The starting design was a 67-residue minibinder modelled against a 4-oxalocrotonate tautomerase-like domain-containing protein from Pseudomonadota. Every structure and outcome here was computed, and none rests on a binding measurement.

Target sequence: MPMITLNLSRPLDPDTRRAVVRAVTDLTAEVLGKKRELTALAVGHVEHWSVGAEPAGEALTAFHLEVRVTAGTNTKPEKANYIAAVWQALDELVGPLHPASYIVVTDLPADSWGYAGETQEVRHVRSRMVV

Starting binder: PSPPERVRLNARLVELQAIRKIAAAKLQDVRENGQGGNRLLDIAKHLVRVIAADIEMEEIRARLAQG

A model of the two together, with the target as the first chain:
Amino acid sequence: MPMITLNLSRPLDPDTRRAVVRAVTDLTAEVLGKKRELTALAVGHVEHWSVGAEPAGEALTAFHLEVRVTAGTNTKPEKANYIAAVWQALDELVGPLHPASYIVVTDLPADSWGYAGETQEVRHVRSRMVV
Amino acid sequence: PSPPERVRLNARLVELQAIRKIAAAKLQDVRENGQGGNRLLDIAKHLVRVIAADIEMEEIRARLAQG
């Protein structure tokens, strides 16, 4: 069940923020195969942005998106496809984008993260043992 | 909203429903029949158009409900 952080160089009006949240959540489900109802997304605004030690993100929207997933649950093609599809959606919604923006798919060992107070490893073991 | 504004809002809803129908049909077609390296980019493009239409329709329906 993924955890997503999205920071942008500019604030979003409420309707645009809703569209971004829905688009990223839906692409996470469709491309990475994650459940929508357990996909968490935090959206923030970062006031000071630089690229090459120069101020950036005013004329072009700069952003950083990180999706955390359990290692072994997504393939290299799925990650590449996710990076491209989310870029396209963000370009449509909040573009033009700064080209030095990053989408990061972070694989985490199943025993090193979790939700609702349990590791992903414990949840996986339980699901295989339940009849 | 005033009576003339209600007419404009309902007309926009009809327009958005048509826009959404086209975008949703294109999205379904790409999901089922899409090929090559552009398939997922086309999915993302049409998905955004469906979402944008849905959000505007939600806003209009909420406004109509207040008057």
């Amino acid at each position: 069940m993924p955890m997503i952080t999205l920071n942008l160089s500019r604030p979003l009006d409420p309707d645009t923020r809703r569209a971004v949240v829905r688009a990223v959540t839906d692409l996470t489900a469709e491309v990475l195969g994650k459940k929508r109802e357990l996909t968490a997304l935090a959206v923030g605004h970062v006031e000071h942005w630089s690229v090459g030690a120069e101020p950036a993100g005013e004329a072009l929207t700069a952003f950083h998106l990180e999706v955390r997933v359990t290692a072994g649950t997504n393939t290299k093609p799925e990650k590449a496809n996710y990076i491209a599809a989310v870029w396209q959606a963000l370009d449509e919604l909040v573009g033009p984008l700064h080209p030095a923006s990053y989408i990061v798919v972070t694989d985490l060992p199943a025993d090193s993260w979790g939700y609702a107070g349990e590791t992903q490893e414990v949840r996986h073991v339980r699901s295989r043992m339940v009849v | 909203p005033s009576p003339p504004e209600r007419v404009r809002l309902n007309a926009r809803l009809v327009e958005l429903q048509a826009i959404r129908k086209i975008a949703a049909a294109k999205l379904q077609d790409v999901r089922e029949n899409g090929q090559g390296g552009n398939r997922l980019l086309d999915i993302a493009k049409h998905l955004v158009r469906v979402i944008a239409a849905d959000i505007e329709m939600e806003e209009i329906r909420a406004r109509l409900a207040q008057g």

The binder's second helix lay across a helical face of the target, presenting a nonpolar stripe of Leu40, Leu41, Ala44, Leu47, Val48, Ile51 and Ile55. Further along, binder Glu58 paired with target Arg18 and Arg22, and binder Glu59 sat near target Asp15. From the binder's first helix, Arg31 reached target Glu30. Each candidate was compared with the parent, the best design up to that point.

## Candidate 1: I51D+E58D

Binder Ile51 had rested against target Ala19, Arg22 and Ala23, while binder Glu58 formed salt bridges with the two arginines. Swapping both for aspartate was predicted to be severely damaging. The binder could not be placed reliably. A charge in the nonpolar stripe and a shorter reach to the arginines may both have contributed.

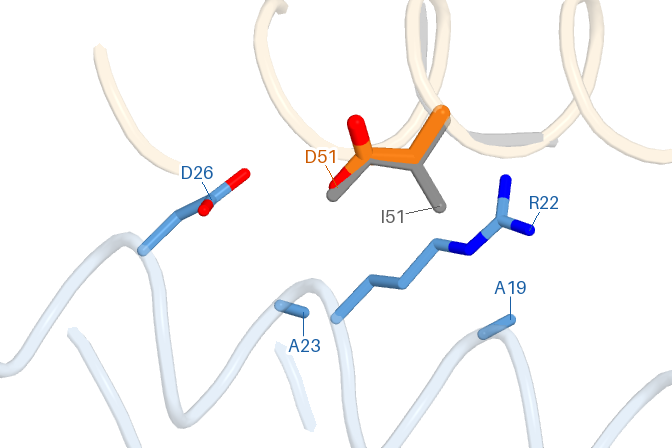
I51D laid onto the parent's pose, with the old side chain gray, the new one orange, and target Ala19, Arg22, Ala23 and Asp26 blue. Dashes in these pictures mark polar contacts in a single prediction; a bond that most other predictions lack is treated as absent in the text.

## Candidate 2: R31K

Lysine replaced binder Arg31, the salt-bridge partner of target Glu30. The swap was predicted to be damaging. Although the charge was preserved, no dependable binding mode emerged, suggesting that arginine's longer reach or forked, hydrogen-bonding tip mattered.

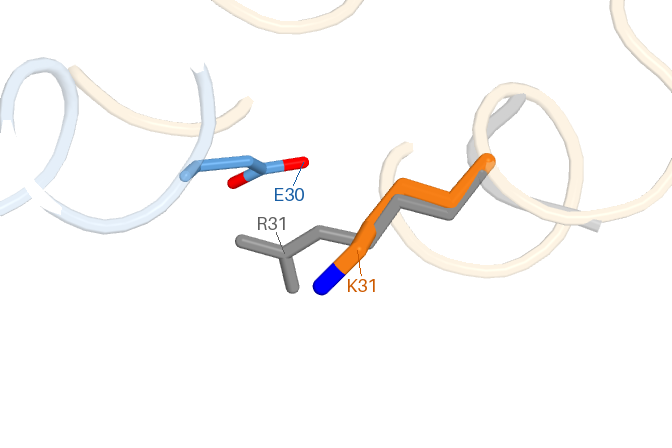
R31K overlaid on the parent's pose beside target Glu30.

## Candidate 3: A44E+E58P

Binder Ala44 had nestled against target Leu27, Ala85 and Gln88, and binder Glu58 had engaged the arginine pair. The prediction was strongly damaging, and the complex was poorly defined. Glutamate may have been too large and charged for the alanine's site, while proline would remove the salt bridges and could distort the helix.

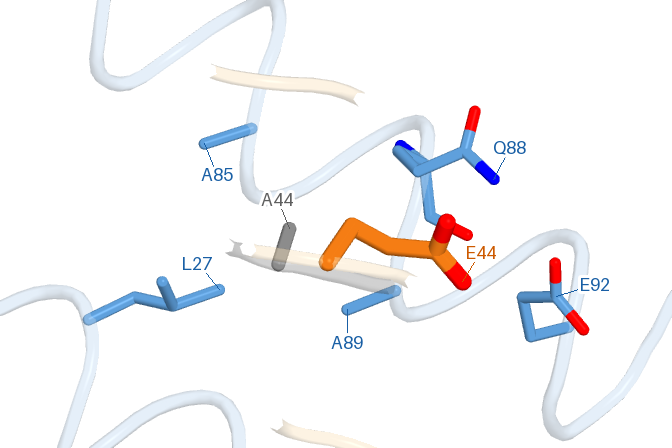
A44E on the parent's pose, among target Leu27, Ala85, Gln88 and Ala89.

## Candidate 4: A44H+I51D

These swaps altered binder Ala44, next to target Leu27 and Ala85, and binder Ile51, over target Ala19 and Ala23. Together they were predicted to be highly damaging. The binder's position became uncertain. Histidine may have crowded its site, but I51D had also appeared in candidate 1 and might have caused the loss unaided.

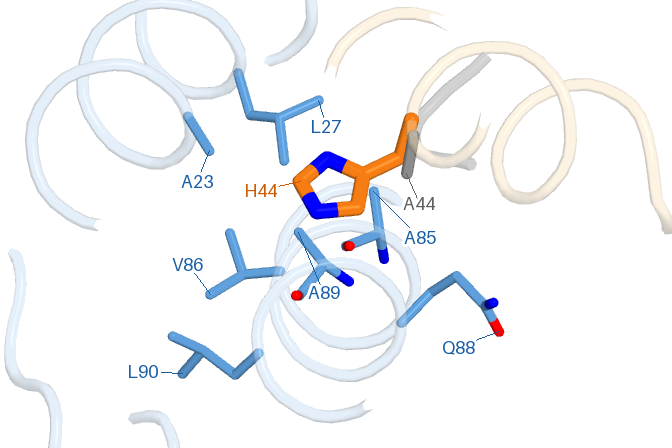
A44H on the parent's pose, near target Leu27, Ala85, Gln88 and Ala89.

## Candidate 5: A44Y+I55D

Tyrosine replaced binder Ala44 beside target Leu27, and aspartate replaced binder Ile55, which had touched target Asp15, Arg18, Ala19 and Arg22. This pair came out as severely damaging in the prediction. With no trustworthy arrangement to inspect, plausible causes were a ring wedged between the helices and an acid placed next to target Asp15.

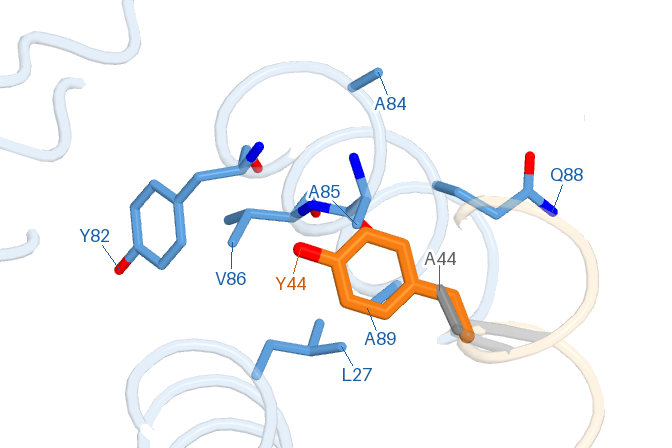
A44Y superimposed on the parent's pose, with target Leu27, Tyr82, Ala85 and Gln88.

## Candidate 6: L41K+E59T

Binder Leu41 had leaned on target Ala84, and binder Glu59 had faced the like charge of target Asp15. The combination was predicted to be advantageous and became the parent. Binder Lys41 only grazed target Gln88, whereas binder Thr59 formed a hydrogen bond with target Asp15. Relief of repulsion was a likely reason, although neither swap was tried alone.

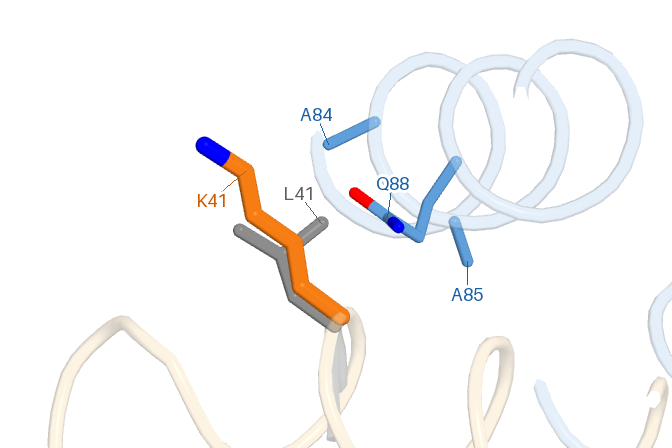
L41K beside target Ala84, Ala85 and Gln88.

## Candidate 7: V48A+T59R

In the new parent, Val48 contacted target Ala89, Glu92 and Leu93, and binder Thr59 held its hydrogen bond to target Asp15. The swaps were predicted to be advantageous, and both were carried forward.

Binder Ala48 kept the same neighbours, and binder Arg59 made a salt bridge with the aspartate. Binder Leu40, Lys45 and Arg49 also gained contacts with target Ala85, Gln88 and Glu92, respectively. The smaller side chain may have let the helix settle closer, but this candidate could not separate that effect from the new charge pair.

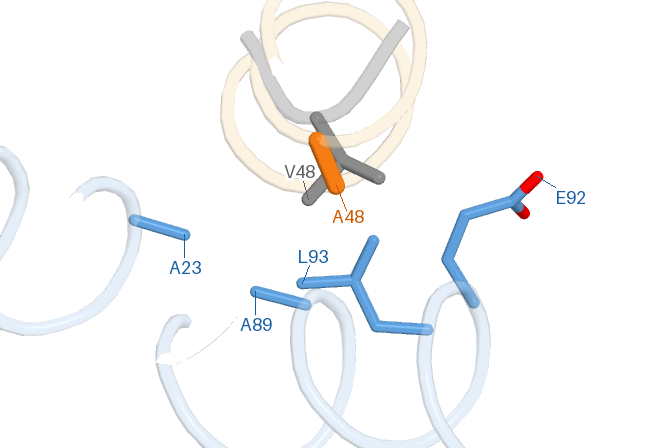
V48A facing target Ala23, Ala89, Glu92 and Leu93.

## Candidate 8: I51Y+I55W

Aromatic residues replaced binder Ile51 and Ile55, which lay one turn apart and shared target Ala19 and Arg22. The predicted effect was strongly damaging. No reliable complex resulted, perhaps because the rings needed more room than the closely apposed helices allowed.

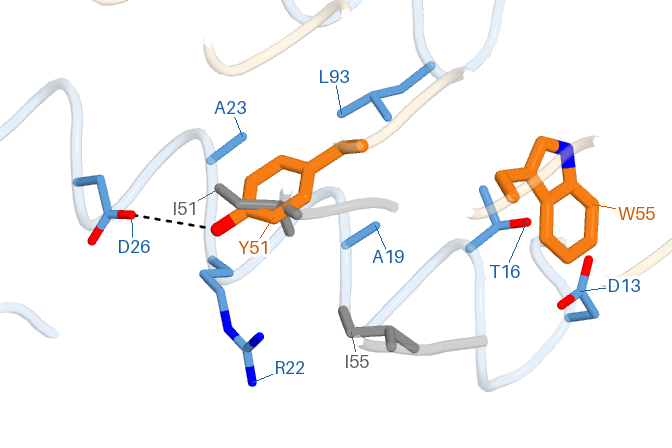
I51Y+I55W with target Thr16, Ala19, Arg22, Ala23 and Asp26.

## Candidate 9: I51Y

Here only binder Ile51 changed, at its site on target Ala19, Arg22 and Ala23. Tyrosine was predicted to be highly damaging. It gained a hydrogen bond to target Asp26 but lost touch with target Ala19, and binder Leu40 parted from target Ala85. The added polar bond apparently could not compensate for a poorer fit.

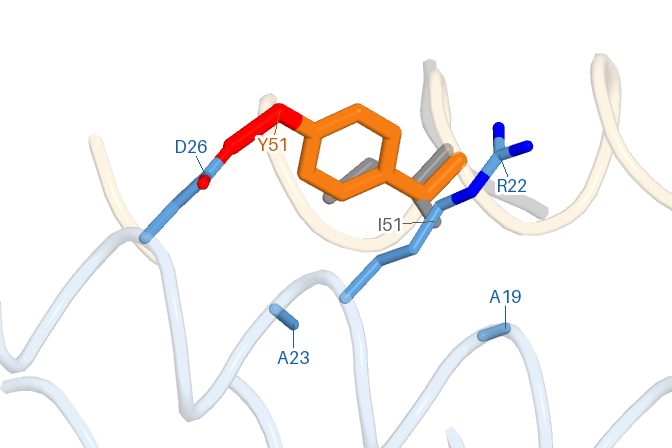
I51Y alongside target Ala19, Arg22, Ala23 and Asp26.

## Candidate 10: A48E+R59Q

Binder Ala48 had sat against target Ala89, Glu92 and Leu93, while binder Arg59 paired with target Asp15. Changing both was predicted to be severely damaging and left the binding mode unresolved. Glutamate probably brought unwelcome bulk and negative charge near target Glu92, though a cost from glutamine could not be excluded.

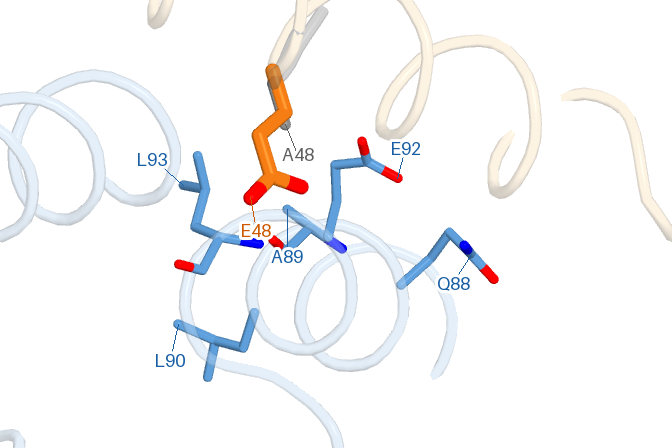
A48E on the parent's pose, near target Ala89, Glu92 and Leu93.

## Candidate 11: R31K+A44F

This candidate changed binder Arg31, opposite target Glu30, and binder Ala44, against target Leu27, Ala85 and Gln88. A strongly damaging effect was predicted, with no clear placement of the binder. R31K alone had cost less in an earlier parent, which suggested that phenylalanine's bulk added to the harm.

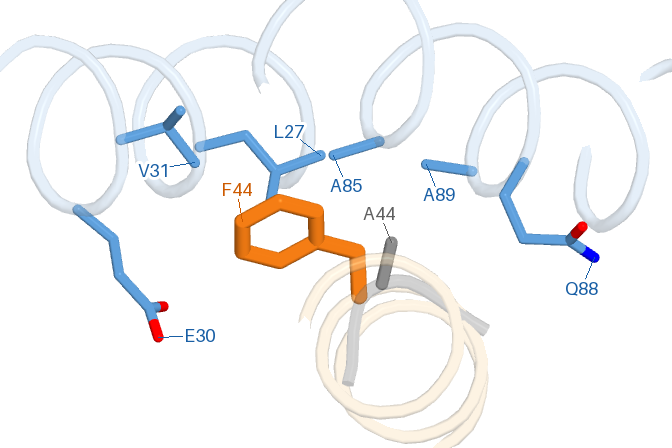
A44F overlaid on the parent's pose, with target Leu27, Val31, Ala85 and Gln88.

## Candidate 12: R59T

Binder Arg59, salt-bridged to target Asp15, reverted to threonine. The swap was predicted to be tolerated, with essentially no change, and the parent kept arginine. Threonine touched the aspartate and hydrogen-bonded to it, which seemed to serve equally well. By implication, V48A had supplied most of the gain in candidate 7.

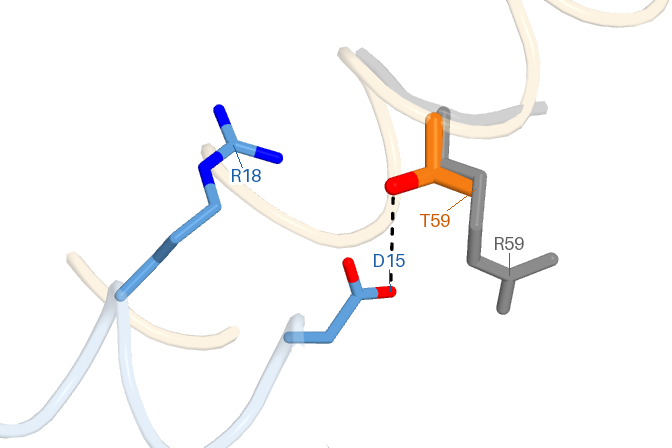
R59T next to target Asp15 and Arg18.

## Candidate 13: K45S+I55Y+E58Y

Binder Lys45 had touched target Gln88, binder Ile55 had covered the patch around target Ala19, and binder Glu58 had paired with target Arg18. The three swaps were jointly predicted to be highly damaging. The model was too uncertain to assign contacts, so the shortened side chain, aromatic crowding and the missing salt bridge all remained possible causes.

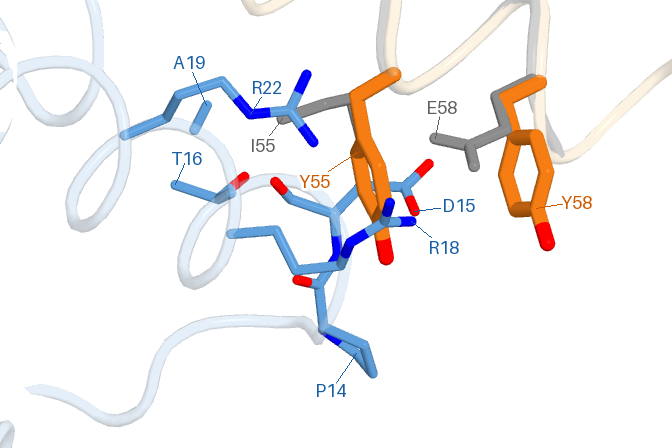
I55Y+E58Y on the parent's pose, near target Asp15, Arg18, Ala19 and Arg22.

## Candidate 14: L40I

Binder Leu40, in contact with target Val31, Asn81 and Ala85, was swapped for its isomer. Isoleucine was predicted to be advantageous and entered the parent. It still met target Val31 and Asn81 but no longer reached Ala85, so the contacts did not explain the gain.

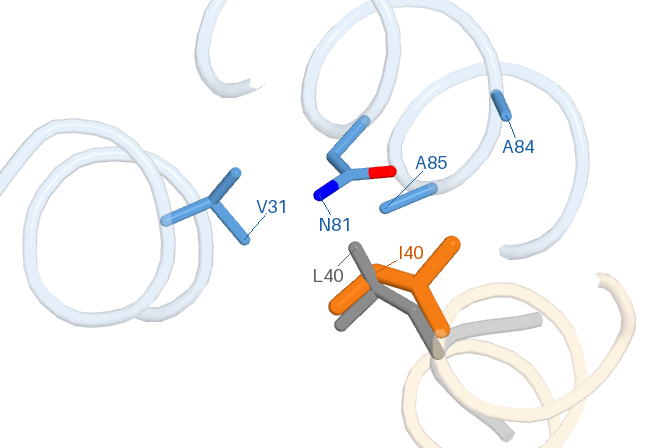
L40I among target Val31, Asn81, Ala84 and Ala85.

## Candidate 15: R31N+R59H

Binder Arg31 and Arg59 had formed salt bridges with target Glu30 and Asp15, respectively. Replacing them was predicted to be damaging. Binder His59 hydrogen-bonded to the aspartate, but binder Asn31 found no lasting partner, and binder Ile40 lost target Val31. Since position 59 had already accepted a neutral residue, the missing bridge at position 31 seemed the likelier cause.

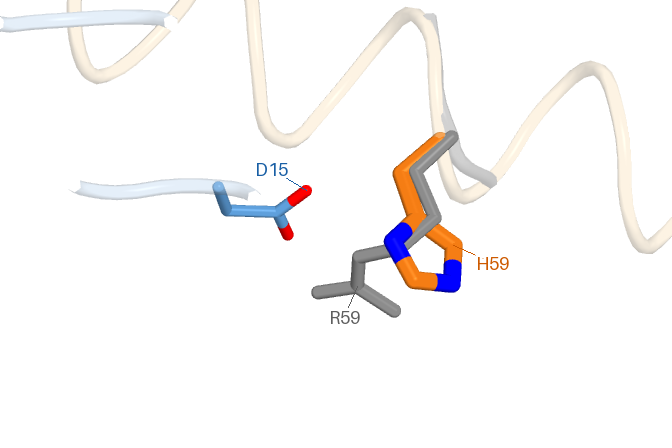
R59H beside target Asp15.

## Candidate 16: V7E

Binder Val7, on the first helix, had made no persistent contact with the target. Glutamate was predicted to be tolerated, leaving the result about level, and was not retained. It made no persistent contact either, as expected for a position away from the interface.

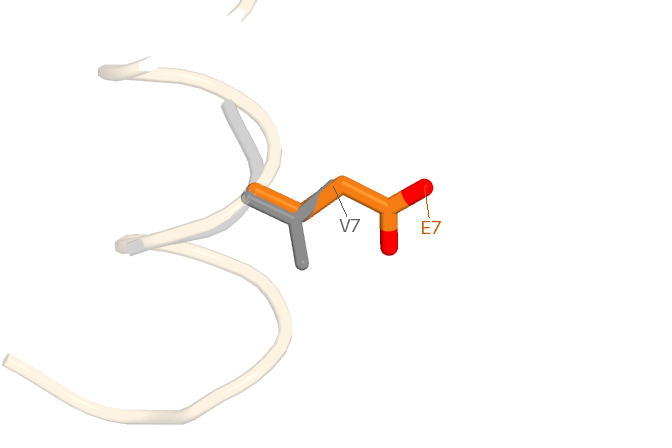
V7E, with no target residue near enough to draw.

## Candidate 17: I51V+I55V+R59S

Binder Ile51 and Ile55 had together covered target Asp15, Arg18, Ala19, Arg22 and Ala23, with binder Arg59 bridging to the aspartate. Shortening all three was predicted to be advantageous, and this candidate became the parent.

Binder Val51 kept target Ala19 and Arg22 while releasing Ala23. Binder Val55 retained all of isoleucine's neighbours, and binder Ser59 hydrogen-bonded to target Asp15. Smaller side chains may have fitted this stretch more comfortably, but no single swap could be credited.

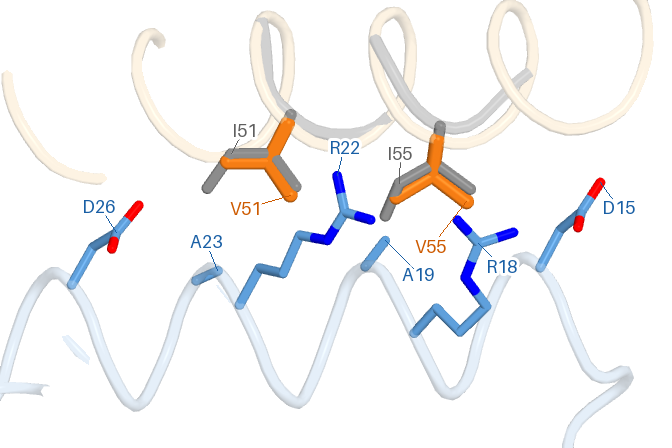
I51V+I55V against target Asp15, Arg18, Ala19, Arg22 and Ala23.

## Candidate 18: V55Y

Tyrosine replaced binder Val55, which had rested on target Asp15, Arg18, Ala19 and Arg22. The prediction was severely damaging. The new side chain hydrogen-bonded to target Arg22 but lost the aspartate contact, and binder Glu58 lost its salt bridge to that arginine. As at position 51, a bulky ring seemed to disturb more than its hydrogen bond repaid.

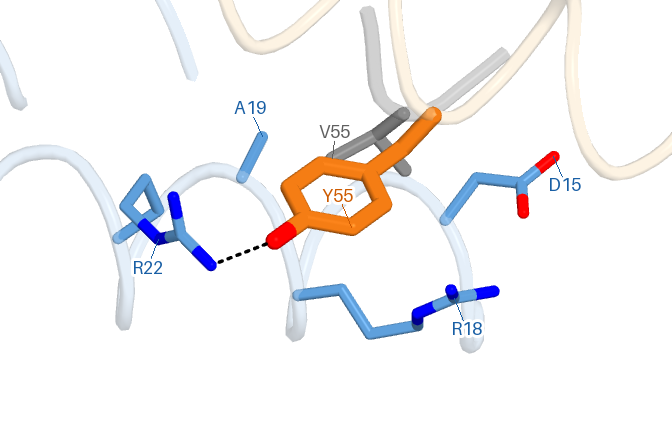
V55Y with target Asp15, Arg18, Ala19 and Arg22.

## Candidate 19: A44L+D54Y

Binder Ala44 had remained against target Leu27, Ala85 and Gln88, while binder Asp54 only brushed target Arg22. These swaps were predicted to be strongly damaging, and no convincing binding mode appeared. Crowding by leucine would fit the other results at position 44, although tyrosine may have shared the blame.

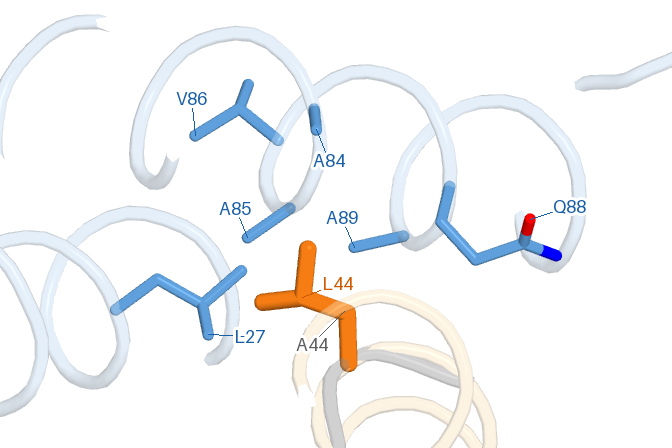
A44L on the parent's pose, among target Leu27, Ala85, Gln88 and Ala89.

## The resulting design

Candidate 17 was the best overall, with a confidently modelled interface and a far better predicted result than the start. It carried L40I+L41K+V48A+I51V+I55V+E59S.

Final binder: PSPPERVRLNARLVELQAIRKIAAAKLQDVRENGQGGNRIKDIAKHLARVVAADVEMESIRARLAQG

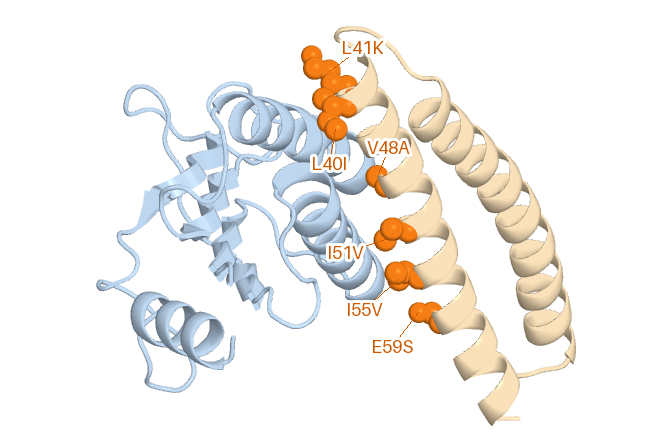
The whole final complex, with the target pale blue, the binder pale orange and side chains that differ from the start as orange spheres.

The predictions favored a helix presenting compact nonpolar side chains to this alanine-rich target face. Binder Ala44 and Ala48 sat against target Ala85 and Ala89, and binder Val51 and Val55 flanked target Ala19. Binder Ile40 met target Val31, while binder Leu47, which was never varied, lay on target Asp26 and Leu27.

Around that core, the favored design kept salt bridges from binder Arg31, Arg49 and Glu58 to target Glu30, Glu92 and Arg22, respectively, with binder Lys41 and Lys45 lying along target Gln88. Position 59 suited a hydrogen-bond donor for target Asp15 and did not need a positive charge.

The predictions argued against replacing binder Arg31, even with lysine, and against aromatic rings at binder positions 51 and 55. On the less direct evidence of combined swaps, they also disfavored enlarging binder Ala44, putting acids in the nonpolar stripe, placing proline in the contact helix, and leaving a negative charge opposite target Asp15.